# Substitutions in a nanobody designed against a cupin protein

The target was a cupin domain-containing protein from a Pseudomonadota bacterium, and the sequence used may represent just one domain of it.

Target sequence: MAICSGHTMEKQMFANKITIFCVAMSFAVTAHQTYSQAPVTMPEMMVYDLDAVEANERGGMVARTISAATIRVTHAEWAAGSRVPNHNHPDEHIIYVIEGRMRAFSGEQETVVEAGQFIVYPAYVPHRHEYLEDTVTIAVSGPGRTEGGPPPR

The site lay mostly on strands, bordered by loops and a helical segment, and mixed charged side chains with hydrophobic ones. The binder was a 122-residue nanobody that approached it with all three binding loops, CDR1, CDR2 and CDR3.

Starting nanobody: QVQLVESGGGLVQPGGSLRLSCAASGFTIRGYYMGWYRQAPGKQRELVARFGIANRKDYADSVKGRFTISGDNAKNTVYLQMNSLKPEDTAVYYCNAIKRRTLLGGDRPTYWGQGTQVTVSS

Predicted structure:
Amino acid sequence: MAICSGHTMEKQMFANKITIFCVAMSFAVTAHQTYSQAPVTMPEMMVYDLDAVEANERGGMVARTISAATIRVTHAEWAAGSRVPNHNHPDEHIIYVIEGRMRAFSGEQETVVEAGQFIVYPAYVPHRHEYLEDTVTIAVSGPGRTEGGPPPR
Amino acid sequence: QVQLVESGGGLVQPGGSLRLSCAASGFTIRGYYMGWYRQAPGKQRELVARFGIANRKDYADSVKGRFTISGDNAKNTVYLQMNSLKPEDTAVYYCNAIKRRTLLGGDRPTYWGQGTQVTVSS
Repeated sequence: MAICSGHTMEKQMFANKITIFCVAMSFAVTAHQTYSQAPVTMPEMMVYDLDAVEANERGGMVARTISAATIRVTHAEWAAGSRVPNHNHPDEHIIYVIEGRMRAFSGEQETVVEAGQFIVYPAYVPHRHEYLEDTVTIAVSGPGRTEGGPPPR
Repeated sequence: QVQLVESGGGLVQPGGSLRLSCAASGFTIRGYYMGWYRQAPGKQRELVARFGIANRKDYADSVKGRFTISGDNAKNTVYLQMNSLKPEDTAVYYCNAIKRRTLLGGDRPTYWGQGTQVTVSS
């Protein structure tokens, strides 16, 4: 709800910061409230069960993704010997290894991520993976692509 | 109430085929590694076929090329297609479910069906 009432007439006042008096609170105004990018309706807390999420399956991988408004979480299983080719993406990406071993490469850097460890790929940094044994991961990323996809079930 | 119910067993001649079904209730098979085991009289229960990590299908050497495991998530059912049956395939066949790993060190429930008899005899 707007905090300033109908005075705002109108836009013509932007010409200067004179619009003012409202100013006391106004950053509010336009400022538009702030708050945020919240949708028209109030968002609700959601509980997701991975067993209800459809899997994306490709040779050597089974992945299930929950997409929240600004964060995606993917649980994935990787057969030993699977590889993810060199790539990058616009969002920072964190991977936690639940079980198994993942060899990670980024530029000239190479390391093995063991069960119980996290690796972080900054936005746009090229990387690739080899799975040294059967491996299970959880990955968390920001909104790298279009948001607004349907929520997971 | 978790339940696995096998069906499709029976008497068949050598060289014949059978298709076993395992209908699951009380949980969604998508979240589990489903599989088939068998036990012949006087022998230990042995793996026949199962889904593992990344849905890789694993088969006992004695059934490779003759048996195929498959699943239908919409029907919450897993199948075992058994072709070219031999007398040594005679056993009680059991459906099995093992929870997929979702946490380090967490519990992984395992469920068994009651079994269905397959008899291959001339």

Residues are numbered sequentially along each chain, without an antibody numbering scheme. All structures here were predicted, and every binding outcome was computed from their interfaces rather than measured. Each mutant was made from, and compared with, the best design so far, called the template.

## R101P/T102W

R101P/T102W moved predicted binding upward. In CDR3, Arg101 had packed against target Glu99 and Val136, formed a salt bridge with Glu99, and made a backbone hydrogen bond to target His75. Proline gave up the salt bridge but kept the rest. Next door, Thr102 had only grazed the surface, whereas tryptophan lay against target Leu50, Arg64 and His75 and hydrogen-bonded to Asp51. New salt bridges also joined binder Arg30 to target Glu54 and binder Arg108 to target Glu99.

A broad indole ring with a polar NH suits such a mixed surface, and proline may have stiffened the loop, but their contributions were not separated. This mutant became the template.

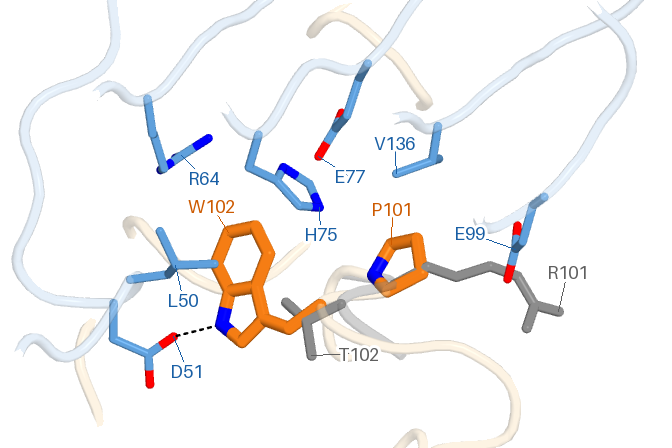
R101P and T102W near target Leu50, Asp51, Arg64, His75, Glu99 and Val136, with old side chains in gray, new ones in orange and target residues in blue. Throughout, dashed lines are the polar contacts of just the one model drawn; the discussion ignores those that don't recur across predictions.

## A54G

The effect of A54G on predicted binding, judged against the template, was a reduction. Ala54 in CDR2 had nestled against target Gly60, Met61, Glu77 and Ala79. Glycine retained only the backbone hydrogen bond to Glu77, and binder Pro101 also lost its packing against target Glu99. The methyl group probably filled a small space, and removing it may have loosened the loop too. Alanine stayed.

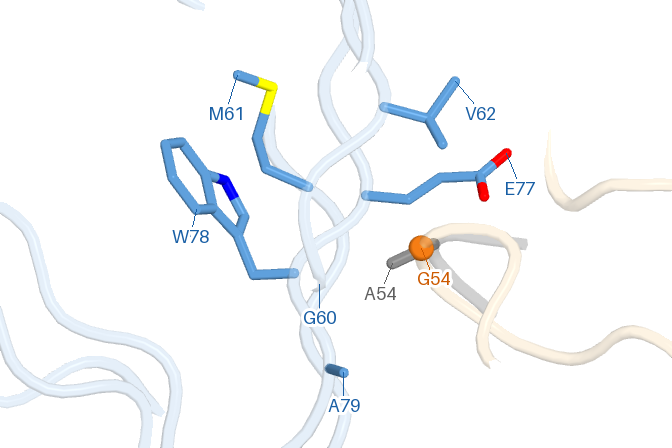
A54G beside target Gly60, Met61, Glu77 and Ala79.

## R30K/W102T

R30K/W102T was unfavorable for predicted binding. Arg30 in CDR1 had hydrogen-bonded to the backbone of target Asp51, paired with target Glu54, and bonded through its own backbone to target Arg64. Lysine carried the same charge but merely brushed this region. Returning binder position 102 to threonine removed the tryptophan's packing and hydrogen bond, and binder Leu104 came away from target Ile98. Either substitution could have been costly, and neither was kept.

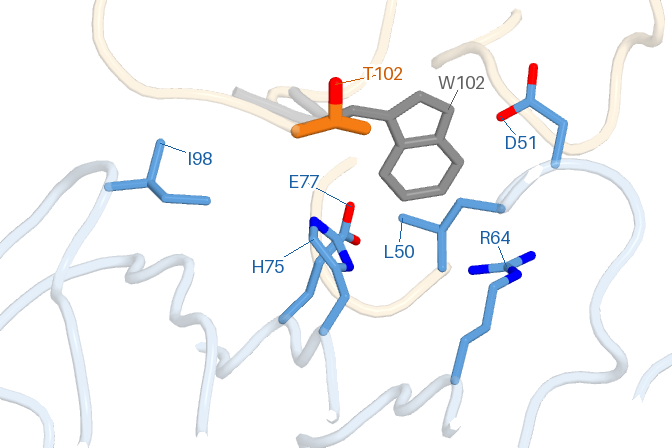
W102T near target Leu50, Asp51, Arg64 and His75.

## R30S/L104M

With R30S/L104M, computed binding went up. Binder Ser30 lost the salt bridge to target Glu54 but preserved the hydrogen bonds to Asp51 and Arg64, so a positive charge was apparently dispensable here. In CDR3, Leu104 had rested on target Ile98 alone, while methionine reached Ala115 and Gly116 as well. Its flexible, unbranched chain may have followed this nonpolar patch more closely, although the gain belonged to the pair. Both substitutions entered the template.

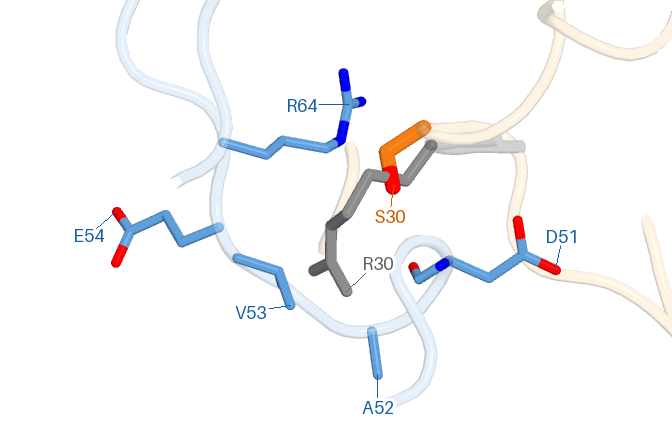
R30S near target Asp51, Glu54 and Arg64.

## I53L/K99T

Judged against the template, I53L/K99T brought a large reduction in predicted binding. Ile53 in CDR2 had packed against target Glu77, Asp134 and Thr135, and Lys99 in CDR3 had formed a salt bridge with target Asp51. The mutant could not be placed reliably on the target, so its contacts were unknown. Threonine is too short and lacks the charge to replace lysine, while leucine branches differently from isoleucine, and either change might have mattered. The template was unchanged.

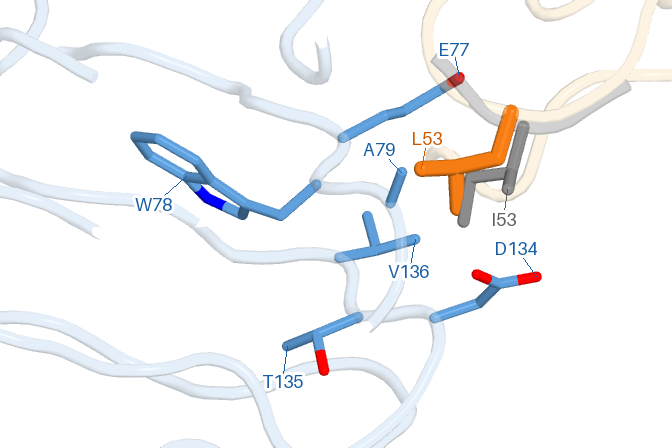
I53L laid onto the earlier design's pose, near target Glu77, Asp134 and Thr135.

## R56Y/R108W

R56Y/R108W was strongly unfavorable for modelled binding. Arg56 in CDR2 had paired with target Asp134, and Arg108 in CDR3 with target Glu99. No dependable binding geometry emerged for the mutant. Neutral aromatic rings cannot form salt bridges, so the loss of charge complementarity was a plausible cause, as was the added bulk. Both arginines were retained.

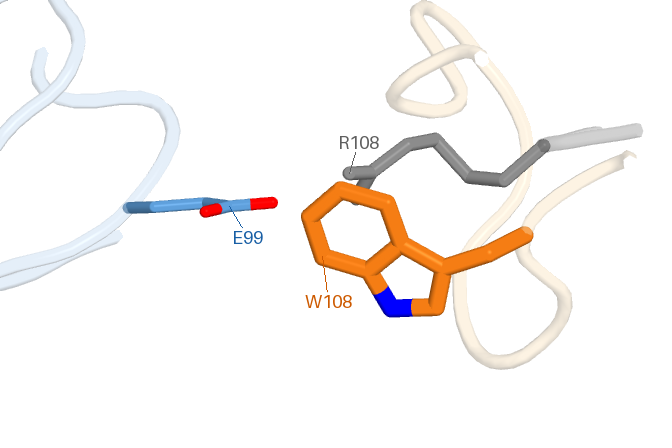
R108W laid onto the earlier design's pose, beside target Glu99.

## A54G on the R30S/L104M template

A54G, made again on the newer template, sent predicted binding downward. As before, the binder's backbone hydrogen bond to target Glu77 survived, while the packing against Gly60, Met61, Glu77 and Ala79 disappeared. The same result in two backgrounds strengthened the inference that this methyl group was useful, and alanine remained.

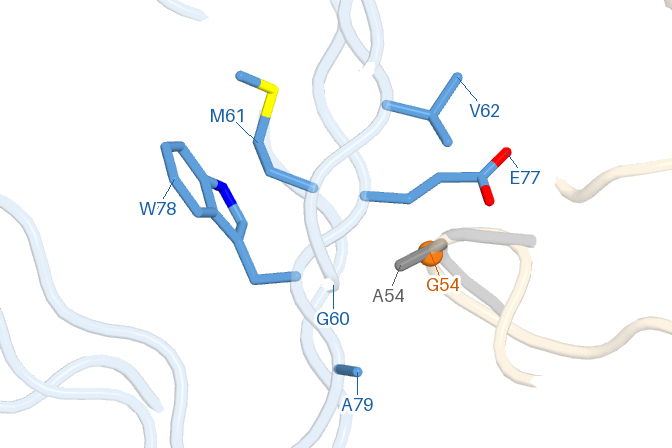
A54G near target Gly60, Met61, Glu77 and Ala79.

## Y33S/W102K

The effect of Y33S/W102K on computed binding was a large reduction. Tyr33 in CDR1 had both packed against and hydrogen-bonded to target Glu77, whereas the much shorter serine made no consistent contact. Binder Lys102 still touched target Leu50 and gained a salt bridge to Asp51, but lacked the tryptophan's packing against Arg64 and His75.

Elsewhere, binder Ser30 lost its hydrogen bond to target Arg64, and binder Asn55 its packing against target Glu57. Binder Ile53 newly touched target Ala79, and binder Arg100 no longer sat close to the like-charged target Arg64. These gains evidently did not make up for removing two aromatic rings, and the mutant was dropped.

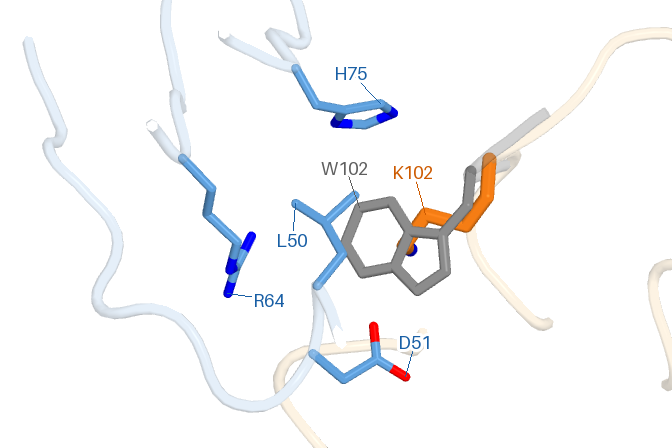
W102K near target Leu50, Asp51, Arg64 and His75.

## I53T/W102T

I53T/W102T was unfavorable for predicted binding. Binder Thr53 kept contact with target Asp134 but not with Glu77 or Thr135. Binder Thr102 only skimmed target Ile98, leaving the tryptophan's partners uncovered. Every mutant that had removed Trp102 had fallen behind, which suggested that the ring mattered, though each carried a second substitution. The template stood.

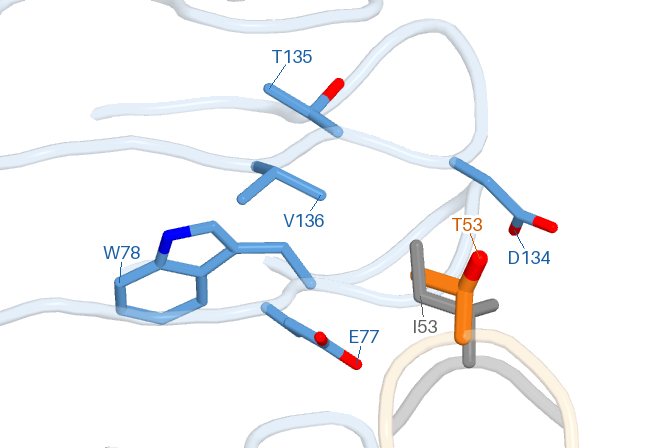
I53T near target Glu77, Asp134 and Thr135.

## P101L

P101L drove predicted binding sharply downward. Binder Leu101 packed against target Leu50 and His75 instead of Glu99 and Val136, and the backbone hydrogen bond to His75 was gone. The disturbance spread: binder Trp102 lost target Leu50, binder Ala54 lost target Met61, and binder Asn55 lost its packing against target Glu57, although binder Ile53 gained target Val136.

Both arginine and proline had supported the His75 bond, so the problem was probably the way leucine repositioned the loop, more than its size alone. Proline was kept.

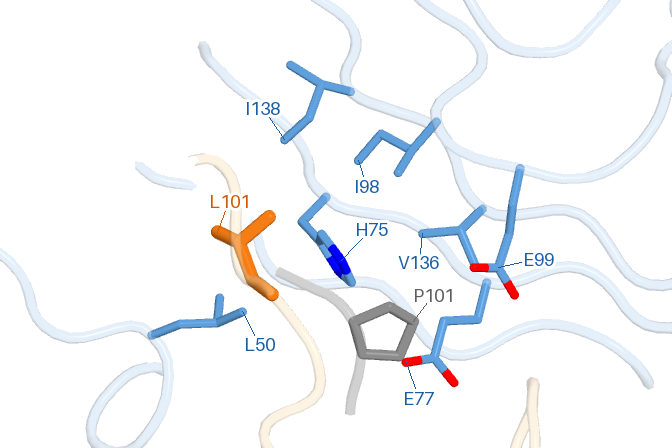
P101L among target Leu50, His75, Glu99 and Val136.

## A54Y/N55I

Relative to the template, A54Y/N55I greatly reduced expected binding. In CDR2, Ala54 had fitted closely against the target, while Asn55 had hydrogen-bonded to target Glu57 and packed against Glu57 and Val62. The prediction settled on no trustworthy complex. Tyrosine may have been too large for the space that held a methyl group, and an isoleucine side chain cannot donate a hydrogen bond. Neither substitution went forward.

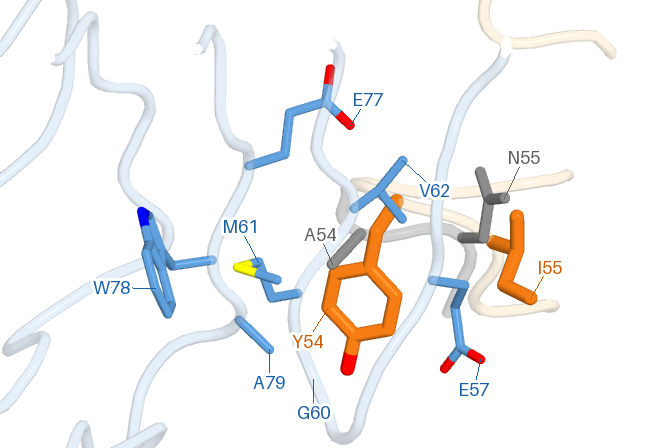
A54Y and N55I near target Glu57, Gly60, Met61, Val62, Glu77 and Ala79.

## G31N

G31N was favorable for predicted binding. Gly31 in CDR1 had made only glancing contact with target Asp51 and Arg64. Asparagine packed against Asp51 and hydrogen-bonded both to its backbone and to Arg64. An amide can donate and accept hydrogen bonds, which probably suited it to this polar gap. The gain could be assigned to this one substitution, and it joined the template.

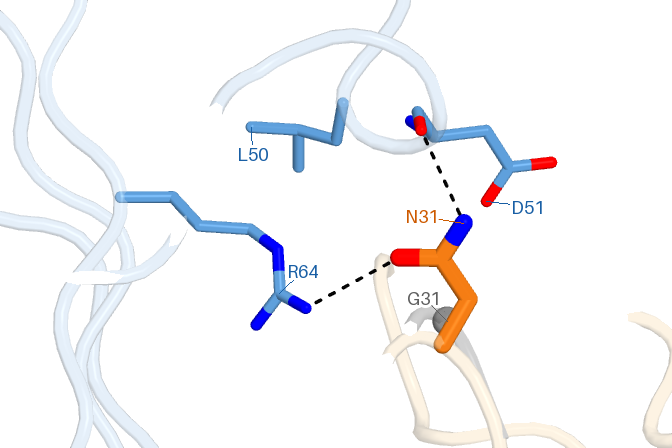
G31N beside target Asp51 and Arg64.

## N31Y/Y33N

With N31Y/Y33N, computed binding fell steeply. Binder Asn31 had linked target Asp51 and Arg64, and binder Tyr33 had engaged target Glu77. Once they were exchanged, the nanobody's position on the target became uncertain. The composition of CDR1 was the same, but tyrosine may have crowded the first site while asparagine fell short of the second. The template was retained.

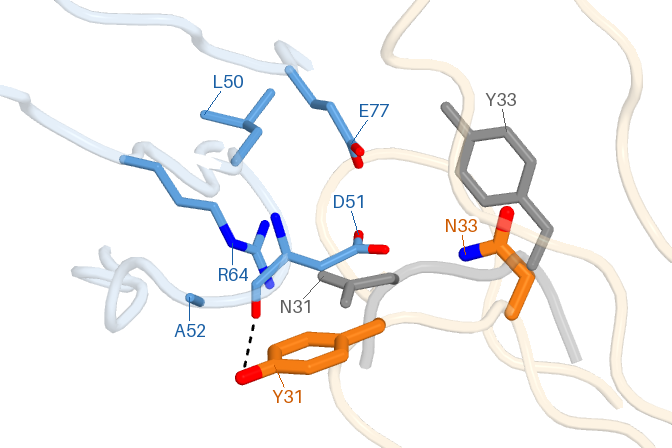
N31Y and Y33N near target Asp51, Arg64 and Glu77.

## I53T/L103F

The effect of I53T/L103F on predicted binding was an improvement. Binder Thr53 again held target Asp134 while giving up Glu77 and Thr135. In CDR3, Phe103 had only marginal contact with target Ile98, like the leucine before it, and binder Ala54 lost its packing against target Gly60. These contacts did not explain the gain. The result did show that Thr53 could be tolerated, pointing to W102T as the likelier liability in I53T/W102T. This mutant became the template.

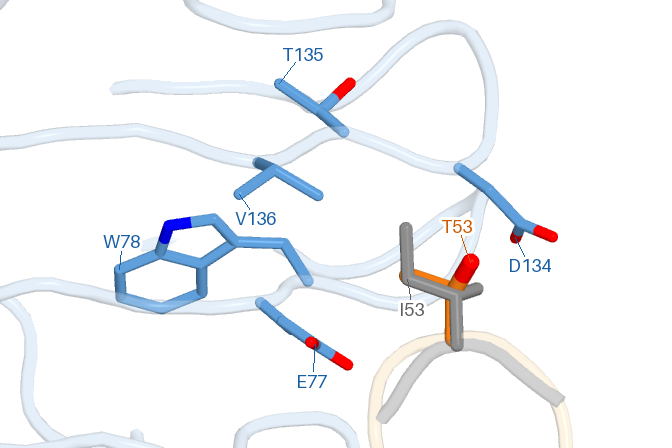
I53T beside target Glu77, Asp134 and Thr135.

## R100S/P101E

R100S/P101E was highly unfavorable for modelled binding. Arg100 in CDR3 had packed against target Glu77 and formed a salt bridge with it, despite lying near target Arg64. Binder Pro101 had held the backbone bond to target His75. No credible docked arrangement was found for the mutant. Serine removed a positive charge, and glutamate added a negative one where it might have been repelled by target Glu99. Both substitutions were discarded.

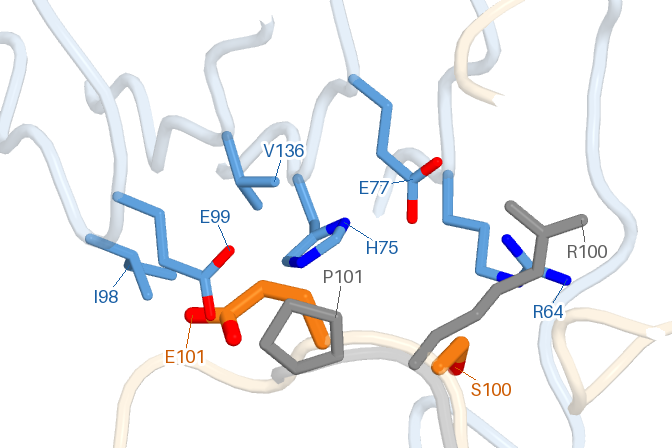
R100S and P101E laid onto the earlier design's pose, near target Arg64, His75, Glu77 and Glu99.

## R100H

R100H shifted predicted binding far downward. Binder His100 hydrogen-bonded to target Glu77 but lost the arginine's salt bridge and packing. The close approach of like charges at target Arg64 also vanished, without rescuing the design. Histidine is shorter and mostly neutral at physiological pH, so arginine's reach and charge probably outweighed that repulsion. Arginine stayed.

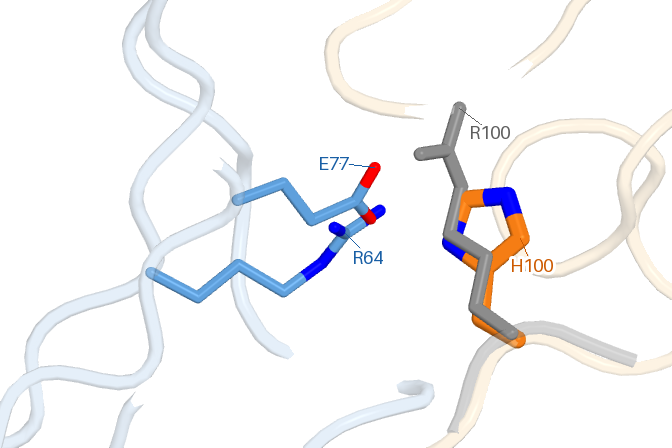
R100H near target Arg64 and Glu77.

## The resulting design

The best design overall was the I53T/L103F mutant, which carried R30S/G31N/I53T/R101P/T102W/L103F/L104M relative to the start. Its interface was modelled with confidence, and its predicted binding was far better than that of the starting nanobody.

Final nanobody: QVQLVESGGGLVQPGGSLRLSCAASGFTISNYYMGWYRQAPGKQRELVARFGTANRKDYADSVKGRFTISGDNAKNTVYLQMNSLKPEDTAVYYCNAIKRPWFMGGDRPTYWGQGTQVTVSS

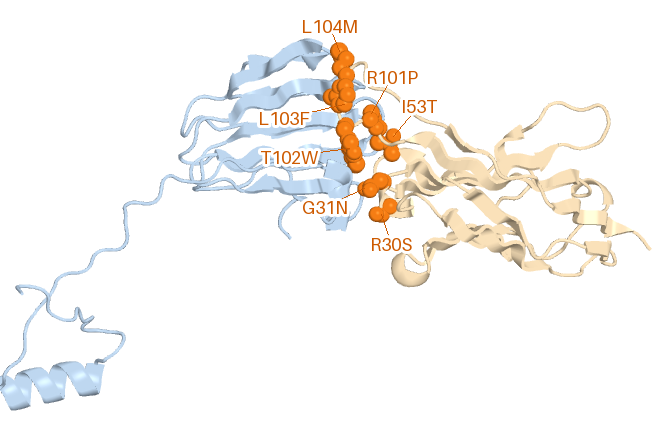
The whole final complex, with the target in pale blue, the binder in pale orange and side chains that differ from the start as orange spheres.

## What this target wants from a binder

The predictions favored a binder that surrounded target Glu77 with a long cation at position 100, a small side chain at 54 and, less certainly, tyrosine at 33. They also favored a compact amide at binder position 31 to link target Asp51 and Arg64, and proline at 101, which preserved the backbone bond to target His75.

Evidence from paired substitutions supported a broad aromatic ring at binder position 102, covering target Leu50, Arg64 and His75, and a flexible hydrophobic chain at 104, near target Ile98. The best design also kept binder Asn55 on target Glu57, and binder Arg56, Lys99 and Arg108 paired with target Asp134, Asp51 and Glu99, respectively. Serine sufficed at binder position 30, as did threonine at 53.

The clearest binder substitutions to avoid, by prediction, were glycine at 54, histidine at 100 and leucine at 101. More tentatively, the predictions disfavored bulky rings at 31 and 54, the loss of Tyr33 or Trp102, and removal of the positive charges at 56, 99 and 108.